A tryptophan sits in a helix at the target site, among oily side chains and a few charged ones. The target is a CheC domain protein from Sulfobacillus, and the starting design is a 67-residue minibinder. Every structure and binding effect described here is predicted by computation rather than measured.

Target sequence: MEAQQILAVWERASVPALAKAGLALKQFSGLDFAVTETDVTVFTWKTMSDRLKNKITNPIYAIHLGAQGLFQAHILLLFSDVNSQRLVSALMGEPVHLPLDDMGISALAEVGNVVGTAFLNVFSDLFRTVWEPTTPRVLLSSAEAITEEISPGTTVLLTEALFQVTGESVSGEIVVIPSLEQAPA

Starting binder: MVEEIIRAAEEAKGRKFTREERREARRAARELLRRIEAGEFRGLPLEYKLFWLMFVALREVHRVENR

Structure prediction before any mutation:
Amino acid sequence: MEAQQILAVWERASVPALAKAGLALKQFSGLDFAVTETDVTVFTWKTMSDRLKNKITNPIYAIHLGAQGLFQAHILLLFSDVNSQRLVSALMGEPVHLPLDDMGISALAEVGNVVGTAFLNVFSDLFRTVWEPTTPRVLLSSAEAITEEISPGTTVLLTEALFQVTGESVSGEIVVIPSLEQAPA
Amino acid sequence: MVEEIIRAAEEAKGRKFTREERREARRAARELLRRIEAGEFRGLPLEYKLFWLMFVALREVHRVENR
């Protein structure tokens, strides 16, 4: 039995889950988001940090949720401050200014709820177990700082994908990182 | 089955585990396998069960690395 065959299970589950998350983001925001560049790998945060440097311009608004179930995971939605501005403007139906105020932060948190729930519902169905999102928090930070805070300095299994608005240079990234904490018995 | 899972976890990690890492990985995999054999994940396809077994092994190796 080869490791790649076993890891492919996670990718096969992640693809439809990411598709549902992308659809939820599209429907909630009114922006024509599509999922691109899906990847499922085992690597260190050093490698993860290098990947993020090429995909996201700092500073970012990070939307962080936990996932509770058989074991735990972290879900991160990462948008540059400019892309967050565009997303929040679409949600509120009017232009917004940076840095985002409490209303803008609440809008991003609700994006986290909608997208995270859509992702976890598919995951829960495929794995035949319940995974529930926790209350999202929104942080203004750098991609490097957030990834180091969530999983410092070690090889982890993760799922990563880009959400990209068709015909615009507006994008964000979703990262799903299985937690290193042991699941409840 | 557990030894096959540990070997797959080593392949995924890209290196052999130390004695301590292997011991901890084996313990976690056996615990989850006991729950599977007790019927906790009835209906879940075998390939998904194998994924979770390998995942818990890798998680324990990671925890040992961070000691």

Each variant alters the current lead, the best binder so far.

## Variant 1

Would R42E/E47D be a predicted gain or loss for binding? A gain, and both replacements carry forward. In the binder's third helix, the shorter D47 keeps the glutamate's contact with target V9 and its salt bridge to target R12. Loop residue 42, previously without a steady partner, now grazes target R128. Removing a positive charge near that arginine may help, but neither replacement is tested alone.

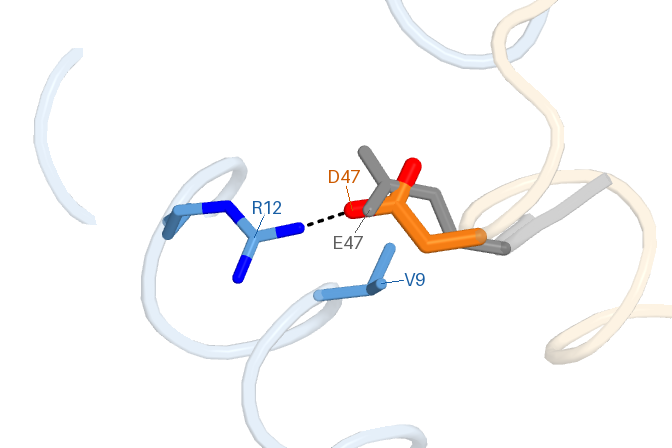
E47D beside target V9 and R12, with the old side chain gray, the new one orange and target residues blue. Each close-up shows one of several predicted models, with close polar atoms joined by dashes; a bond that most other predictions lack is treated as absent in the text.

## Variant 2

How is H62Y expected to affect recognition of the target? Recognition suffers. Late in the third helix, histidine rests against target L180, whereas tyrosine meets target T154 and V156. The larger ring may suit the space beside L180 less well.

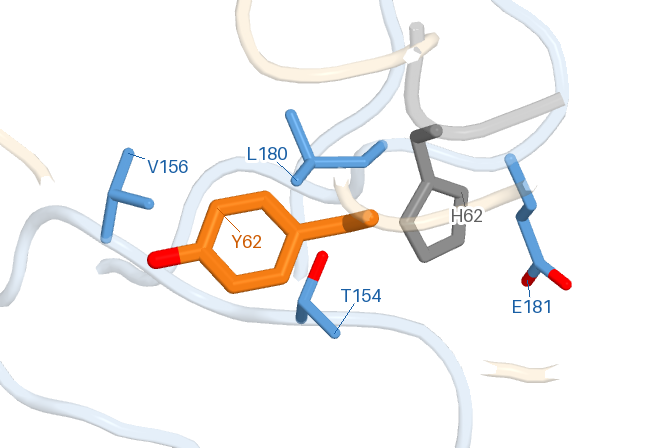
H62Y with target T154, V156, L180 and E181.

## Variant 3

Does A12F/L50E weaken the modelled interaction? Yes, it does. In the first helix, A12 only brushes target A3 and L7, while phenylalanine reaches target L7, V42 and T155. In the third, L50 touches target M1 and I6, but glutamate keeps only M1. Charge beside an oily patch may be costly, though either replacement could be responsible.

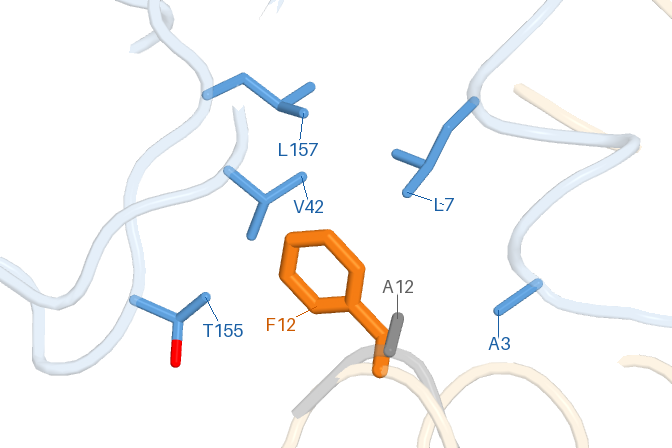
A12F with target A3, L7, V42, T155 and L157.

## Variant 4

In which direction does L44E/H62Q push predicted binding? Steeply downward, leaving no reliable bound structure. In the current lead, loop residue L44 lies against target F127 and R128, and H62 against target L180. Both contacts are put at risk, so the cause stays unresolved.

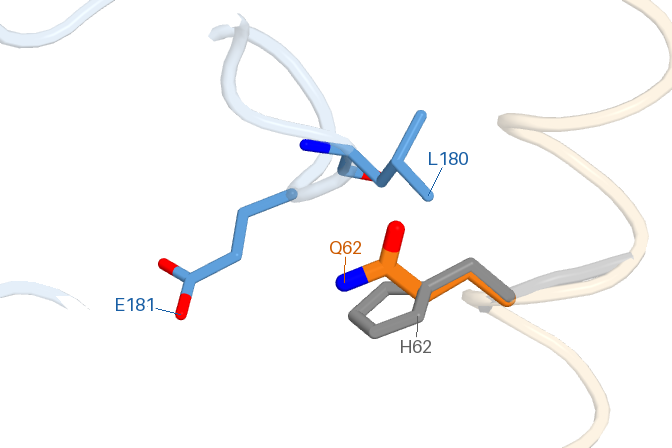
H62Q overlaid on the earlier design's pose, near target L180 and E181.

## Variant 5

Does F55M improve computed binding? Yes, and it joins the current lead. In the third helix, methionine preserves the phenylalanine's contacts with target F71 and P178 while letting go of target L180. Binder H62 gains a hydrogen bond to target E181. A flexible, oily chain may settle here more easily than a rigid ring.

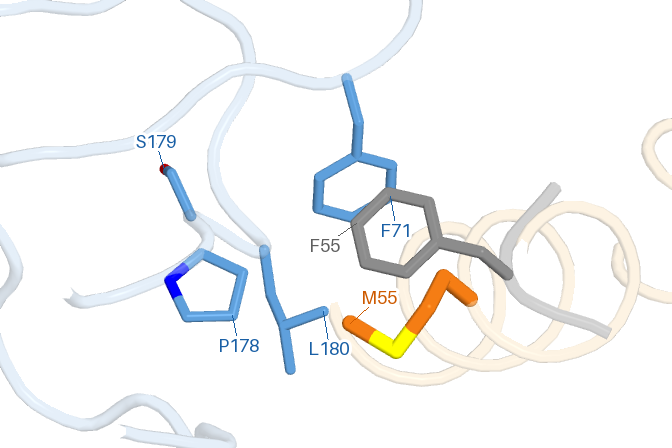
F55M with target F71, P178, S179 and L180.

## Variant 6

Does G43A/Y48I tend to improve or spoil predicted binding? It spoils it badly. Loop residue 43 skims target R128 either way. In the third helix, Y48 touches target V9, L126 and F127, and isoleucine misses L126. Binder L44 also leaves target F127 and R128. Losing either the ring or glycine's flexibility could unsettle this corner.

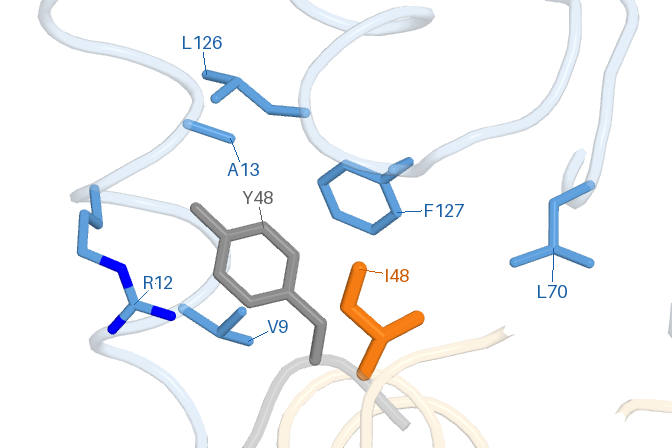
Y48I with target V9, R12, A13, L70, L126 and F127.

## Variant 7

Would V56I/H62Y be a gain or a loss in the model? A large loss, with no trustworthy pose. In the current lead, third-helix V56 just reaches target F71, while H62 touches target T154 and L180 and hydrogen-bonds to E181. H62Y has already hurt an earlier lead, but the bulkier isoleucine may contribute too.

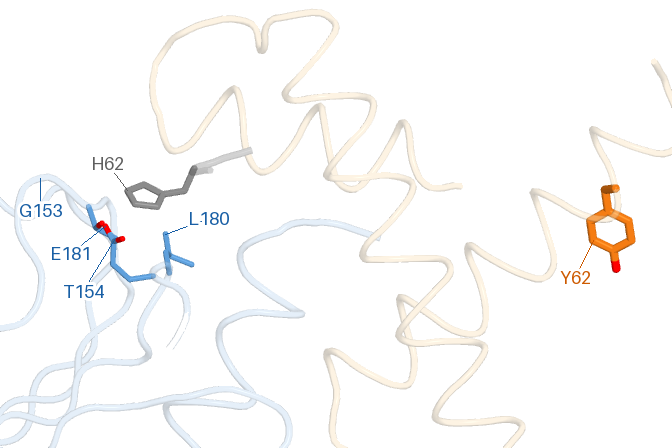
H62Y overlaid on the earlier design's pose, near target G153, T154, L180 and E181.

## Variant 8

What is A8F/L44D predicted to do to recognition? Recognition suffers greatly, and the binder cannot be placed with confidence. First-helix A8 lies at the edge of target A3 and I6, where a ring might crowd. Aspartate replaces the leucine beside target F127 and R128, where an acid may suit the phenylalanine poorly. Neither explanation is tested separately.

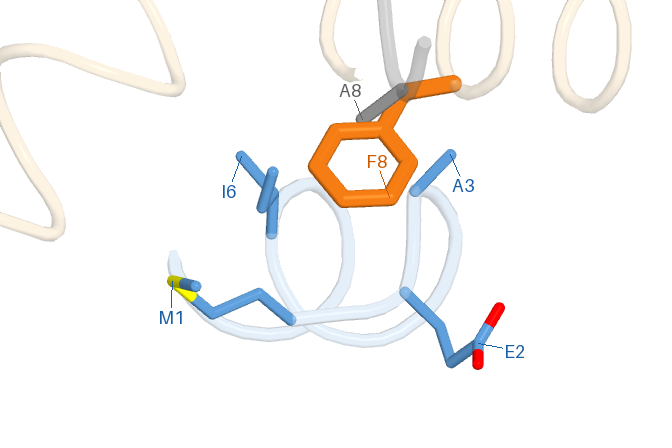
A8F with target M1, E2, A3 and I6.

## Variant 9

Does Y48F weaken the predicted interaction? Yes, severely. Only a hydroxyl is removed, yet the binder shifts. The ring keeps target F127 but trades V9 and L126 for L70 and F71, and binder L44 loses target R128. The hydroxyl seems to help position the ring, although no hydrogen bond to the target explains how.

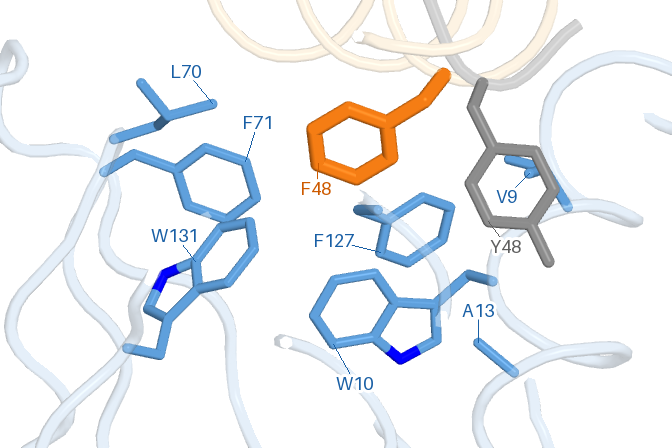
Y48F with target V9, W10, A13, L70, F71, F127 and W131.

## Variant 10

Which way does Y48H/M54F move computed binding? Far downward. Histidine retains target V9 and F127 but loses L126. Further along the third helix, phenylalanine meets target A3, I6 and L7, just as methionine does, while binder L50 loses target I6. The result fits a preference for tyrosine at 48, though M54F may share the cost.

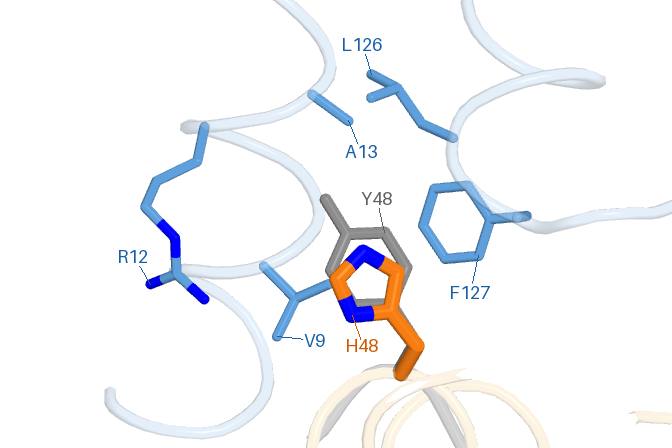
Y48H with target V9, R12, A13, L126 and F127.

## Variant 11

Does K13L improve predicted binding? No, it makes it worse. This first-helix lysine has no steady partner, and leucine finds target T155. Meanwhile, binder M55 loses target P178, so the new contact may come at the expense of more central packing.

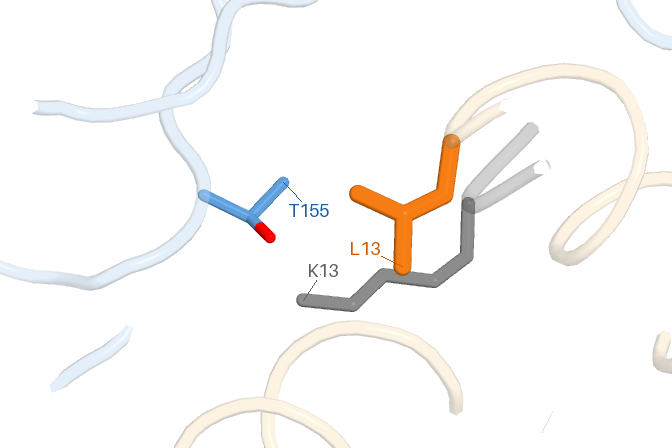
K13L with target T155.

## Variant 12

Is Y48K/L50V expected to help or spoil binding? It spoils it severely, and no dependable complex emerges. Lysine puts a charge where tyrosine meets target V9, L126 and F127. Valine shortens the side chain that reaches target M1 and I6. Either change could undermine the oily contact surface.

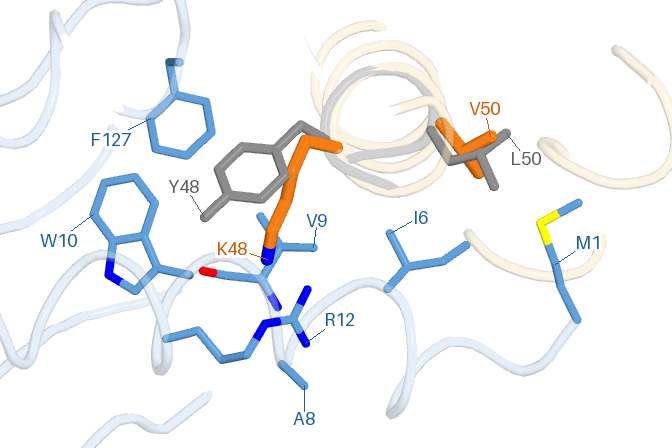
Y48K/L50V overlaid on the earlier design's pose, near target M1, I6, A8, V9, W10, R12 and F127.

## Variant 13

Would K13L/W52L be a computed gain or loss? A gain, and both replacements enter the current lead. The leucine replacing the unpartnered K13 now touches target W45. In the third helix, W52 contacts target L70, F71, F127 and W131, while leucine keeps only L70 and F127. However, binder F51 gains target F71, and binder V56 gains target L70.

Because K13L alone hurts the same lead, W52L appears to make the difference, alone or in partnership with it. The smaller side chain may let its neighbours settle closer.

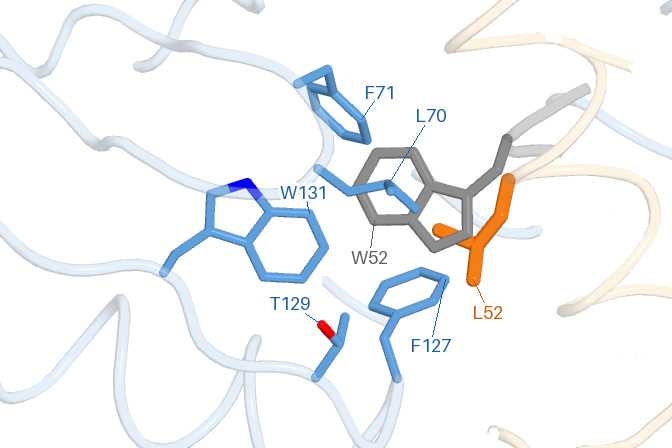
W52L with target L70, F71, F127, T129 and W131.

## Variant 14

How does L44P affect modelled recognition? Recognition falls sharply. Proline keeps the leucine's contact with target F127 but loses R128. Binder L13, M55 and V56 also lose target W45, L157 and L70, respectively. Proline's constrained backbone may reshape the loop and disturb the adjoining helix.

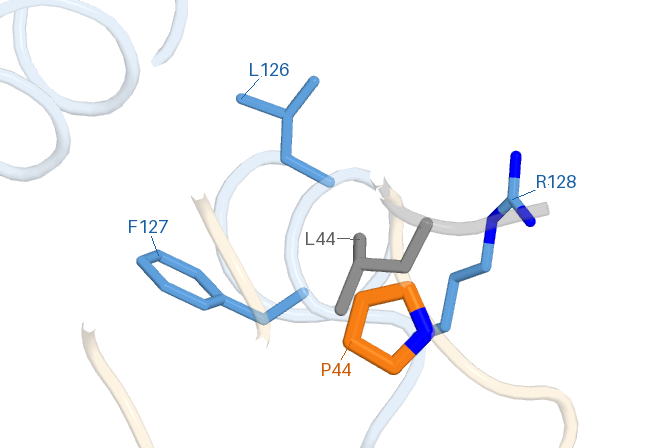
L44P with target L126, F127 and R128.

## Variant 15

Does L44A weaken the predicted interaction? No, it is essentially unaffected, and the current lead keeps leucine. Alanine still touches target F127 and R128. Elsewhere, binder L13 loses target W45, and binder E65 gains a hydrogen bond to target T154. Leucine's bulk thus seems dispensable, which suggests that proline's problem lies in the backbone.

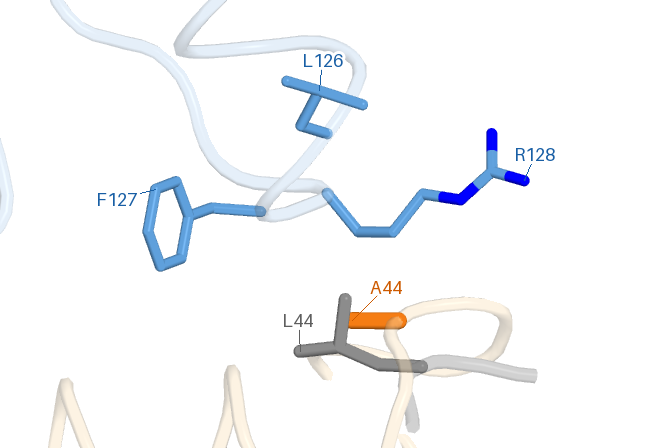
L44A with target L126, F127 and R128.

## What the target wants

The best design is variant 13, which carries K13L/R42E/E47D/W52L/F55M. Its interface is confidently modelled, and it is predicted to bind far better than the starting design.

Final binder: MVEEIIRAAEEALGRKFTREERREARRAARELLRRIEAGEFEGLPLDYKLFLLMMVALREVHRVENR

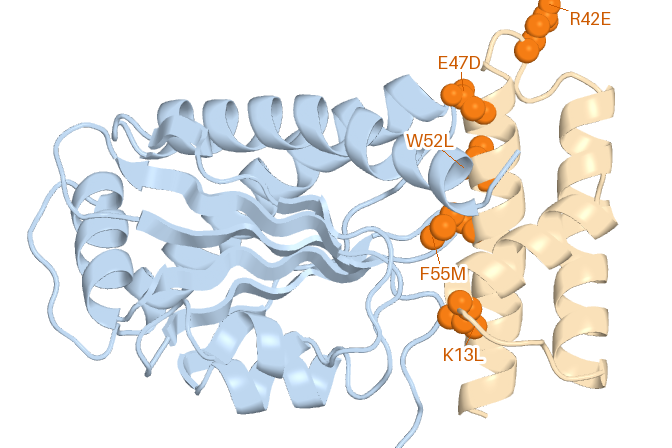
The final complex, with the target pale blue, the binder pale orange and side chains that differ from the start as orange spheres.

The predictions favor an oily face on the binder's third helix. F51, never replaced here, sits at its center against target I6, L7, V9, W10, F71, F127 and L157. Binder L50 and M54 flank it along the target's first helix. Bigger is not always better: methionine is preferred to phenylalanine at 55, beside target F71 and P178, and leucine to tryptophan at 52, beside target L70 and F127, at least with K13L present.

Around this core, the models favor tyrosine at binder 48, against target V9 and F127, where even phenylalanine is costly. The best design also holds an acid at 47 for target R12, another at 42 near target R128, and histidine at 62 beside target L180 and E181. Loop position 44 accepts leucine or alanine.

The predictions argue against proline at 44, tyrosine at 62 and K13L on its own. Acids at 44 or 50 and phenylalanine at 8, 12 or 54 also look risky, though these appear only in paired replacements.